# Designing a nanobody against a RelE/ParE family toxin

The starting design is a 113-residue nanobody that sits against a helical face of its target, a bacterial type II toxin-antitoxin system toxin of the RelE/ParE family. All structures and binding outcomes here come from computation, not from experiment.

Target sequence: MSYTIVYYSEAVQEEIRALPATLLARYFCLTDRMEEYGANLGYPHTEAFGDGLFELRLKGVEGIARVFYCTLVGKRIVMLHGFVKKSPKTPPKERRIAEARMKEIKNANSR

Starting nanobody: EVQLVESGGGVVQPGGSLRLSCVASRITSTAPVIAWYRQTPGNQRDWLATILPNDSMAYADSVKGRFTVSRDNAKNTVYLQMNSLRPEDTALYYCRDLFRGYWGQGTLVTVSS

Predicted structure:
């Protein structure tokens, strides 16, 4: 395995742990691929938003979930925010949470 | 801090059964999500099975119907029950804490022909 998955905080781990079981299983299937191939697995599994921000796309019998993440030097992939999707478009607040956490982790400053 | 220790490996004849154990020596705040992998020399580790927080289970196609993952929370232990073993199941078997990324040291399973 060439890449390392890390989490912004234990709270992010809990967000992802709380996903429905099928979506959580899907999550780990895709993170195994990310460990081997890197952050950009391509459509339909991931989407790149620029500035190093990505979205992992989870779909299963229980619905749809998203996990925002970013890349750091040293082949690190940082999970920023996970949520269950309730509408066709990602609510802007979910992206703002992820962007704020990305800014913090890239600046190496705590708030 | 979590340390993972696998045990239960050994030598078994084709068609036989083994039960592997993965003991988490310490849990800080949340029980780990544990998966089983195996590795043969010169190859990458192959995912086999995962037990999820609600005790839902996922299996690789290669072991579905023969292997069963389970959990005993009182003992902080995850098991891999392996039935109908074949020579191609010979490998070093690992458990992994999927959120924290920790691996155990592995336990060797040999299925002799």
């Amino acid at each position: 395995m060439s890449y390392t998955i890390v989490y912004y905080s234990e709270a992010v781990q809990e967000e992802i742990r709380a996903l429905p079981a099928t979506l959580l299983a899907r999550y780990f299937c895709l993170t195994d691929r990310m460990e081997e191939y890197g952050a950009n697995l391509g459509y339909p599994h991931t989407e790149a938003f620029g500035d190093g921000l990505f979205e992992l796309r989870l779909k299963g019998v229980e619905g749809i979930a998203r996990v925002f993440y970013c890349t750091l030097v040293g082949k690190r992939i940082v999970m920023l925010h996970g949520f269950v999707k309730k509408s066709p478009k990602t609510p802007p607040k979910e992206r703002r949470i992820a962007e704020a956490r990305m800014k913090e982790i890239k600046n190496a400053n705590s708030r | 801090e979590v340390q993972l220790v696998e045990s239960g490996g050994g030598v078994v004849q084709p068609g036989g059964s083994l039960r592997l154990s993965c003991v988490a020596s310490r849990i800080t705040s949340t029980a780990p999500v544990i998966a089983w992998y195996r590795q043969t020399p010169g190859n990458q580790r192959d995912w086999l099975a995962t037990i999820l927080p609600n005790d839902s289970m996922a299996y690789a196609d290669s072991v579905k119907g023969r292997f069963t993952v389970s959990r005993d929370n009182a003992k902080n232990t995850v098991y891999l029950q392996m039935n109908s073993l074949r020579p191609e199941d010979t490998a070093l078997y690992y458990c992994r804490d999927l959120f924290r990324g920790y691996w155990g040291q592995g336990t060797l399973v040999t299925v002799s022909s």

Residues are numbered sequentially along each chain, without an antibody numbering scheme.

In CDR1, Thr30 and the backbone of Ala31 meet the target's Arg17, while Val33 rests on its Phe28. In CDR2, Leu52 lies against the target's Ala21 and Leu24, and Pro53 against its Arg17 and Leu24. CDR3 brings Leu98 to the target's Phe28 and sets Phe99 among its Tyr7, Gln13, Ile16, Arg17 and Phe28.

The target's acidic residues form a polar patch alongside. Its Asp32 and Glu35 make salt bridges with CDR3's Arg96, and its Asp32 and Glu36 hydrogen-bond to the framework's Tyr37 and Gln44, respectively.

Each round mutates the working design, the best nanobody so far, and is compared with it.

## Round 1: CDR2 and CDR3

Leu52 to Tyr with Phe99 to Asp is predicted to weaken binding greatly. The variant has no reliable pose, so its contacts are unknown. Aspartate puts a charge where a ring lay among the target's Tyr7, Ile16 and Phe28, which is plausibly costly, but the two mutations cannot be judged separately here.

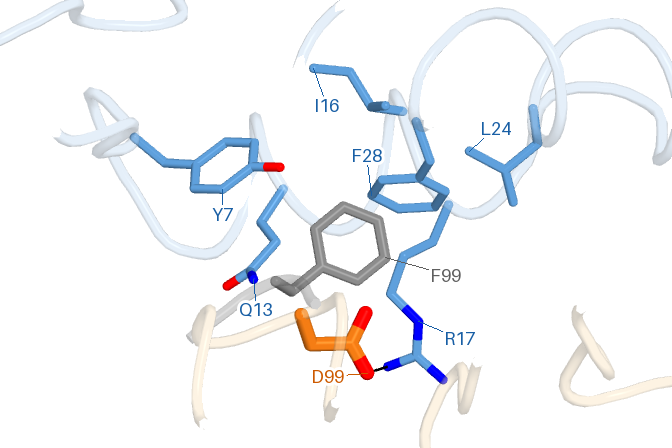
Phe99 to Asp near the target's Tyr7, Ile16 and Phe28, with the old side chain in gray, the new one in orange and target residues in blue. The close-ups each come from a single predicted structure, whose polar contacts are dashed; the description keeps to bonds found in a majority of the models.

## Round 2: CDR2

Leu52 to Tyr, this time alone, ranks far lower and again yields no trustworthy pose. Leucine lies against the target's Ala21 and Leu24, a nonpolar spot that may not accommodate a rigid ring and its hydroxyl. This mutation could account for round 1 by itself.

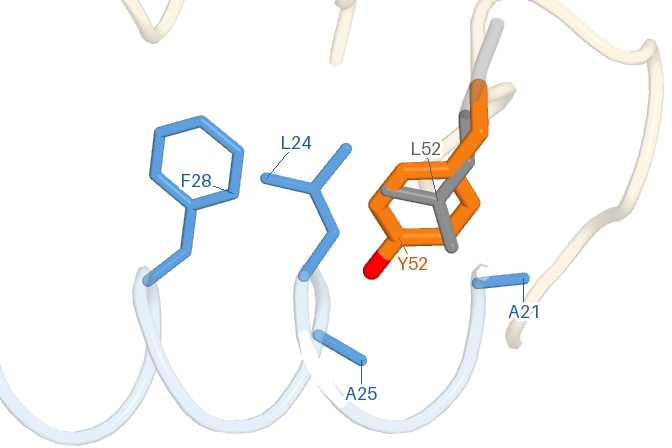
Leu52 to Tyr beside the target's Ala21, Leu24, Ala25 and Phe28.

## Round 3: CDR1

Thr30 to Ser is predicted to be harmless, ranking about the same. Threonine leans on the target's Arg17, whereas serine, a methyl group smaller, hydrogen-bonds to its Glu14. One contact seems to offset the other, and the working design keeps threonine.

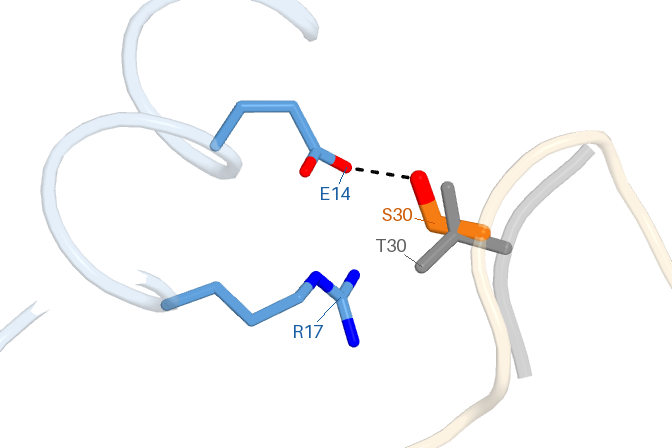
Thr30 to Ser with the target's Glu14 and Arg17.

## Round 4: CDR2 and CDR3

Combining Leu52 to Val with Arg96 to Ile is predicted to diminish binding sharply, and no dependable pose emerges. The shorter valine may fall short of the target's Ala21 and Leu24, while isoleucine cannot form salt bridges with its Asp32 and Glu35. Either could be responsible.

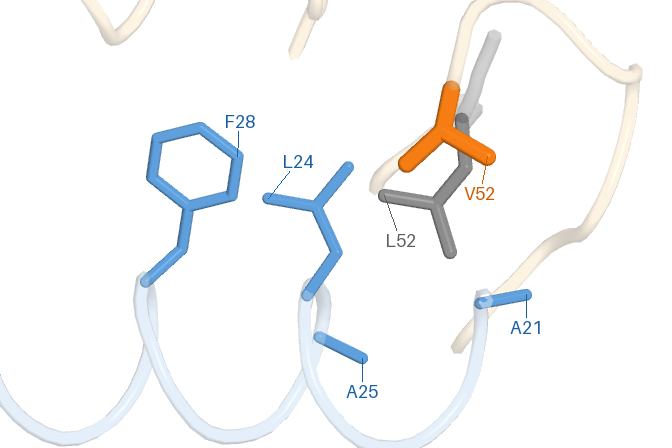
Leu52 to Val, laid onto the earlier design's pose, near the target's Ala21, Leu24, Ala25 and Phe28.

## Round 5: CDR3

With Leu98 to Ile and Phe99 to Tyr, the nanobody is predicted to bind far more weakly. Its placement is uncertain, although both mutations look conservative. The original residues both touch the target's Phe28, where earlier branching or an added hydroxyl might disturb a close fit.

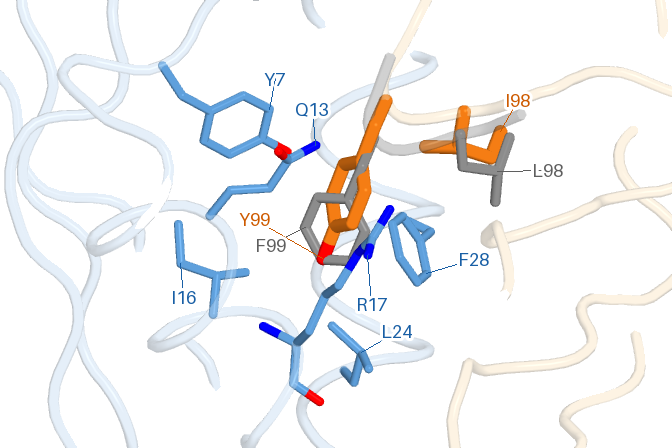
Leu98 to Ile and Phe99 to Tyr near the target's Tyr7, Ile16, Arg17 and Phe28.

## Round 6: CDR2 and CDR3

Leu52 to Gln plus Arg96 to Gly ranks far lower, with no credible pose. Glutamine offers a polar amide to the target's nonpolar Ala21 and Leu24, and glycine removes the charge that paired with its Asp32 and Glu35. Both are plausible liabilities.

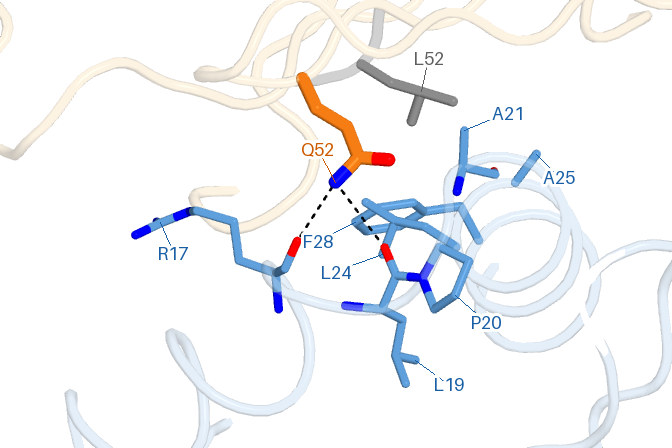
Leu52 to Gln beside the target's Ala21, Leu24, Ala25 and Phe28.

## Round 7: CDR3

Leu98 to Lys is predicted to strengthen binding. Like leucine, lysine lies against the target's Phe28, but it also forms a salt bridge with the target's Asp32. It probably suits this boundary between nonpolar and acidic surface because it has a hydrocarbon stem and a positive tip.

Lys98 enters the working design, in which Leu52 also touches the target's Ala25.

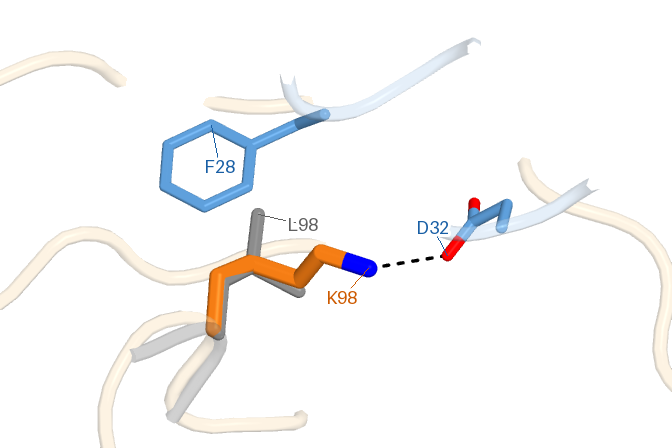
Leu98 to Lys with the target's Phe28 and Asp32.

## Round 8: CDR2 and CDR3

Leu52 to Phe together with Lys98 to Arg is predicted to be very harmful. Phenylalanine keeps contact with the target's Leu24 and Ala25 but trades its Ala21 for its Phe28. Arginine preserves lysine's contacts with the target's Phe28 and Asp32. The ring is a natural suspect after round 2, though the bulkier arginine may contribute.

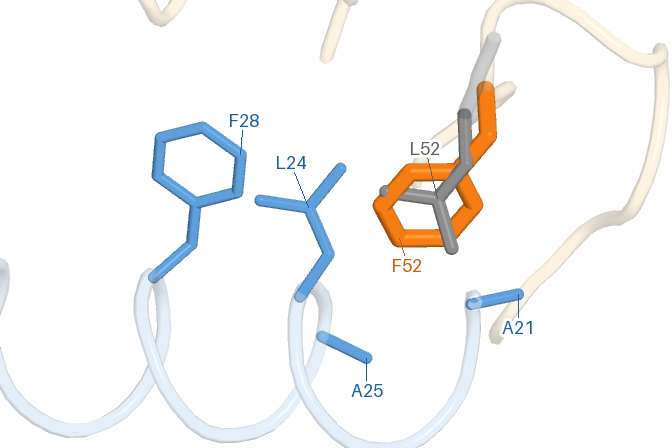
Leu52 to Phe among the target's Ala21, Leu24, Ala25 and Phe28.

## Round 9: CDR3

Pairing Arg96 to Ala with Lys98 to Arg ranks far lower. Alanine loses the salt bridges to the target's Asp32 and Glu35, while Arg98 still meets its Phe28 and Asp32.

The nanobody also shifts. Thr30 and Ala31 leave the target's Arg17, Val33 moves from its Phe28 to its Leu24, and Trp47 and Ala58 pick up its Ala25 and Ala21, respectively. This suggests that Arg96 helps fix the orientation, a job that a positive charge at 98 does not take over.

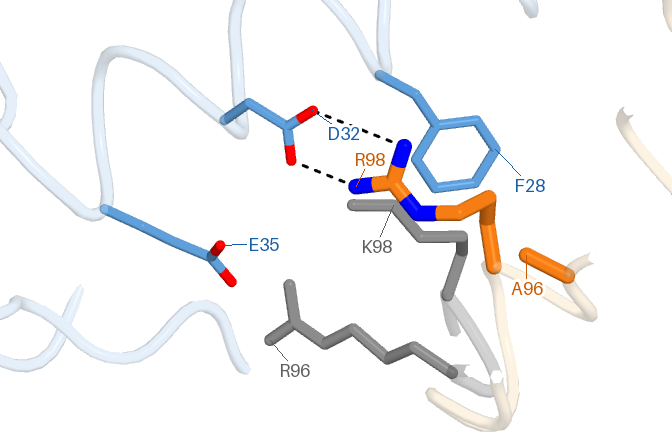
Arg96 to Ala and Lys98 to Arg with the target's Phe28, Asp32 and Glu35.

## Round 10: CDR2 and CDR3

Ser56 to Ile with Lys98 to Arg is predicted to weaken binding substantially. Isoleucine settles against the target's Ala21, which serine only grazes. Arginine keeps the target's Phe28 and Asp32 and adds a hydrogen bond to its Thr31.

These added contacts do not explain the loss. Arg98 is common to rounds 8 to 10, which casts suspicion on it, but it never appears alone.

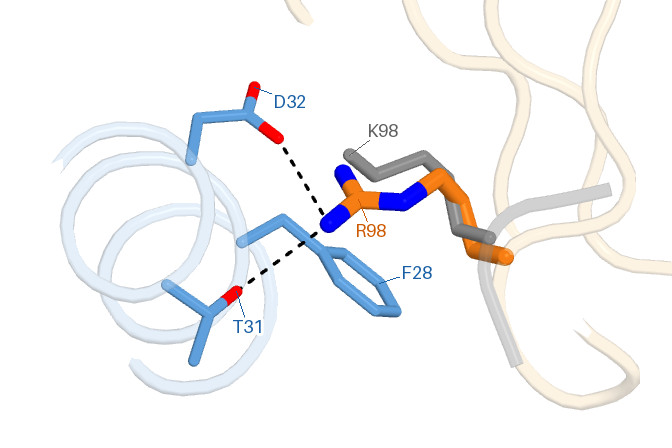
Lys98 to Arg with the target's Phe28, Thr31 and Asp32.

## Round 11: CDR1 and CDR3

A variant carrying Thr30 to Ile and Arg96 to Gln is predicted to bind more weakly. Isoleucine rests on the target's Arg17 as threonine does, but the neutral glutamine finds no lasting partner. The missing salt bridges to the target's Asp32 and Glu35 are the likelier cause.

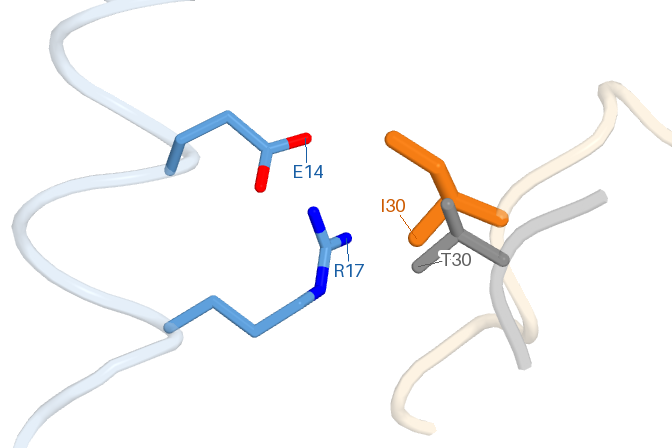
Thr30 to Ile near the target's Glu14 and Arg17.

## Round 12: CDR2 and CDR3

Leu52 to Met and Phe99 to Gln together rank far lower, leaving the pose unresolved. Methionine remains nonpolar but lacks leucine's branched shape against the target's Ala21, Leu24 and Ala25. Glutamine replaces a broad ring with a polar amide, probably a poor match for the target's Ile16 and Phe28.

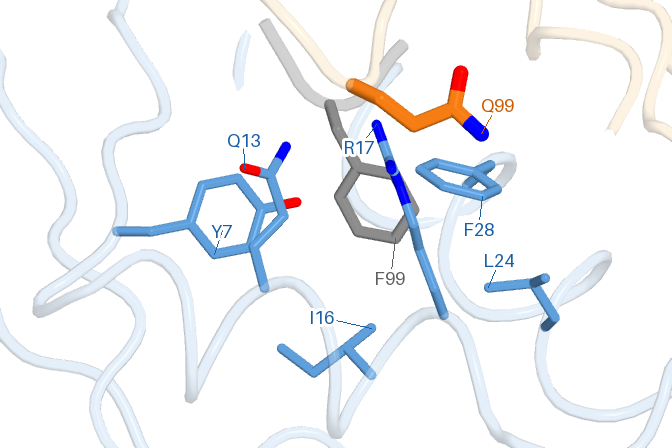
Phe99 to Gln near the target's Tyr7, Gln13, Ile16, Arg17 and Phe28.

## Round 13: CDR1 and CDR3

Val33 to Ile with Arg96 to Ile is predicted to diminish binding severely, and the nanobody cannot be placed reliably. The extra carbon at 33 might crowd the target's Phe28. Isoleucine at 96 again leaves the target's Asp32 and Glu35 without their arginine partner, so the effect of Ile33 stays unclear.

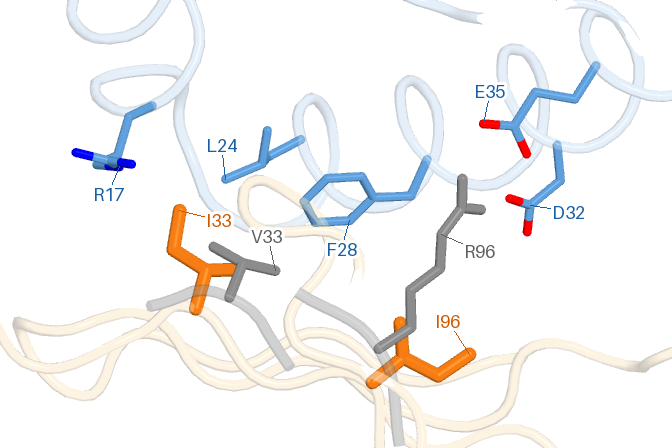
Val33 to Ile and Arg96 to Ile with the target's Leu24, Phe28, Asp32 and Glu35.

## Round 14: CDR1 and CDR3

Thr30 to Gly plus Phe99 to Tyr is predicted to be strongly harmful, with no convincing pose. Glycine removes the side chain that touched the target's Arg17 and may loosen the loop. Tyr99 also features in round 5, hinting that its hydroxyl fits poorly near the target's Tyr7 and Ile16, though neither round isolates it.

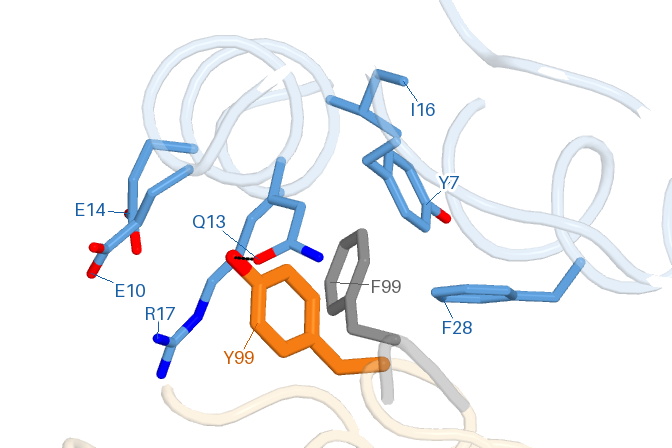
Phe99 to Tyr near the target's Tyr7, Gln13, Ile16, Arg17 and Phe28.

## Round 15: CDR3

Lys98 to Gly ranks far lower on its own, and the pose becomes uncertain. Glycine can neither cover the target's Phe28 nor reach its Asp32. Since uncharged leucine supports a pose here, the lost packing or a more flexible backbone probably matters beyond the lost charge.

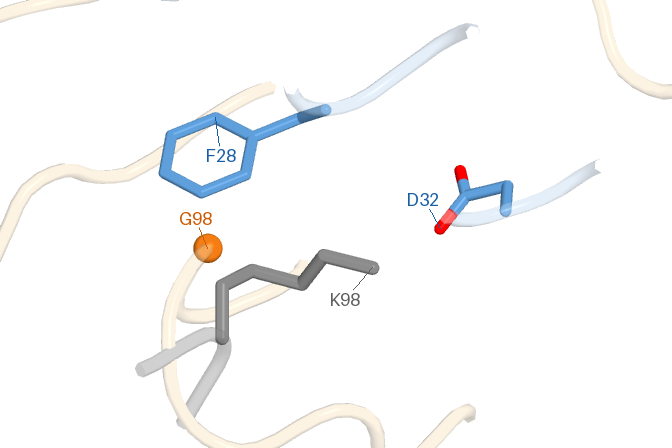
Lys98 to Gly beside the target's Phe28 and Asp32.

## Round 16: CDR1 and CDR3

Ala31 to Met with Phe99 to Leu is predicted to weaken binding. Met31 retains the backbone hydrogen bond to the target's Arg17. Leu99 still touches the target's Tyr7, Ile16, Arg17 and Phe28, but meets its Gln13 through a backbone hydrogen bond in place of packing. Leu52 also loses the target's Ala25.

Leucine may preserve the nonpolar character of position 99 while filling the site less well, although methionine could share the cost.

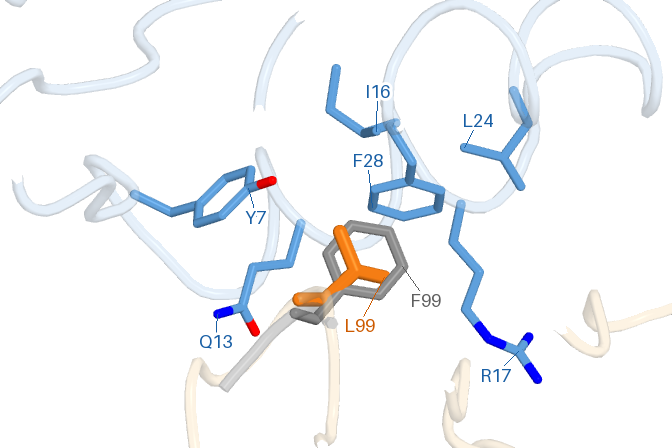
Phe99 to Leu among the target's Tyr7, Gln13, Ile16, Arg17 and Phe28.

## Round 17: CDR1

Ala31 to Asn with Pro32 to Asp is predicted to boost binding. Asn31 keeps the backbone hydrogen bond to the target's Arg17 and now also packs against that residue. Proline only brushes Arg17, and the nanobody's new Asp32 makes no persistent target contact. Elsewhere, Thr30 leaves Arg17 and the framework's Trp47 gains the target's Cys29.

Replacing proline may let the loop resettle, and a negative charge may suit the nearby arginine, but neither mutation can be credited alone. Both join the working design.

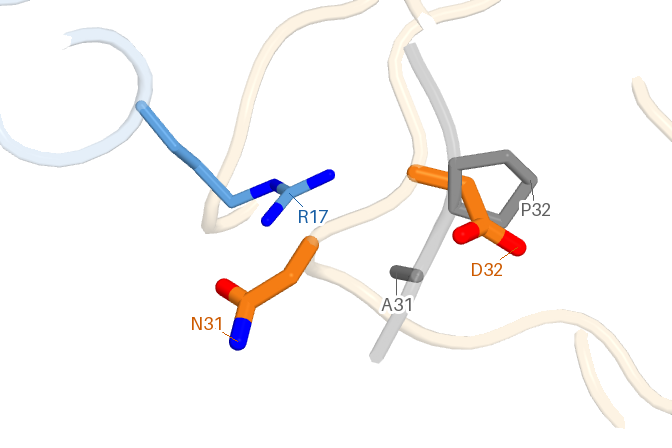
Ala31 to Asn and Pro32 to Asp near the target's Arg17.

## Round 18: CDR1 and CDR3

Thr30 to Ser with Arg100 to Ser ranks higher, and both are kept. Neither position holds a steady contact with the target before or after, and Pro53 loses its contact with the target's Arg17. The contacts therefore do not explain the gain. Ser30 makes little difference in round 3, which tentatively points to Ser100, but CDR1 has changed since then.

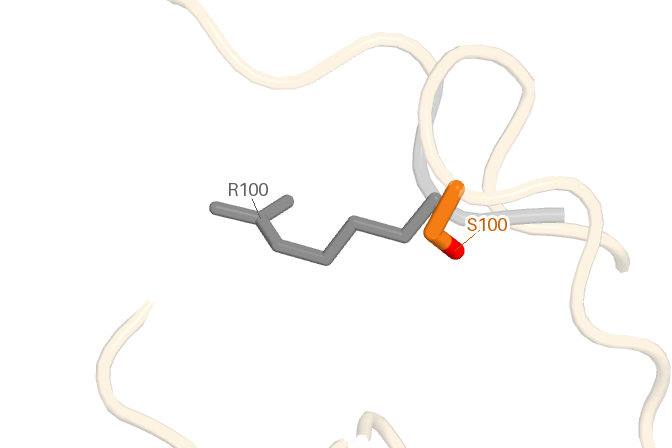
Arg100 to Ser, with no target residue close enough to be drawn.

## The final design

The best design overall comes from round 18 and carries Thr30 to Ser, Ala31 to Asn, Pro32 to Asp, Leu98 to Lys and Arg100 to Ser. It is predicted to bind far more tightly than the starting nanobody, and its interface is modelled with confidence.

Final nanobody: EVQLVESGGGVVQPGGSLRLSCVASRITSSNDVIAWYRQTPGNQRDWLATILPNDSMAYADSVKGRFTVSRDNAKNTVYLQMNSLRPEDTALYYCRDKFSGYWGQGTLVTVSS

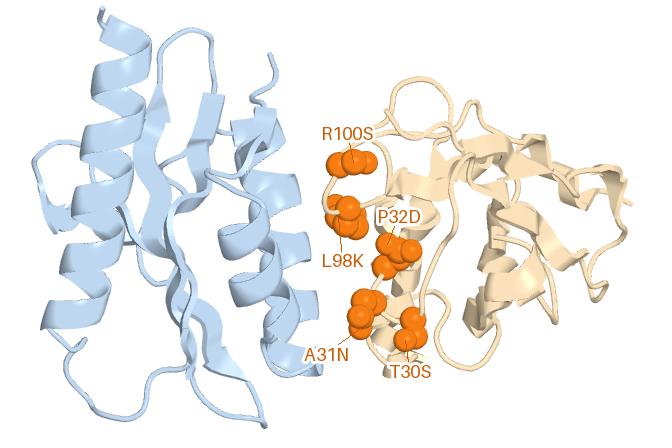
The whole final complex, with the target in pale blue, the nanobody in pale orange and the side chains that differ from the start as orange spheres.

## What this target wants from a binder

The predictions favor closely fitted nonpolar side chains beside positive charges. On the nonpolar side, they favor Leu52 against the target's Ala21, Leu24 and Ala25, and Phe99 among its Tyr7, Gln13, Ile16, Arg17 and Phe28. Val33 and Pro53 complete this surface.

At the acidic patch, they favor Arg96 for the target's Asp32 and Glu35, and Lys98 to span its Phe28 and Asp32. The framework's Tyr37, Gln44 and Trp47 add supporting contacts. In CDR1, the preferred combination is Asn31 against the target's Arg17 with Asp32 next in the loop, while serine suits the peripheral positions 30 and 100.

The clearest things to avoid are tyrosine at 52 and glycine at 98, each predicted to be very harmful alone. Every other replacement of Leu52, every replacement of Arg96 or Phe99, and arginine at 98 also rank lower, though always alongside another mutation.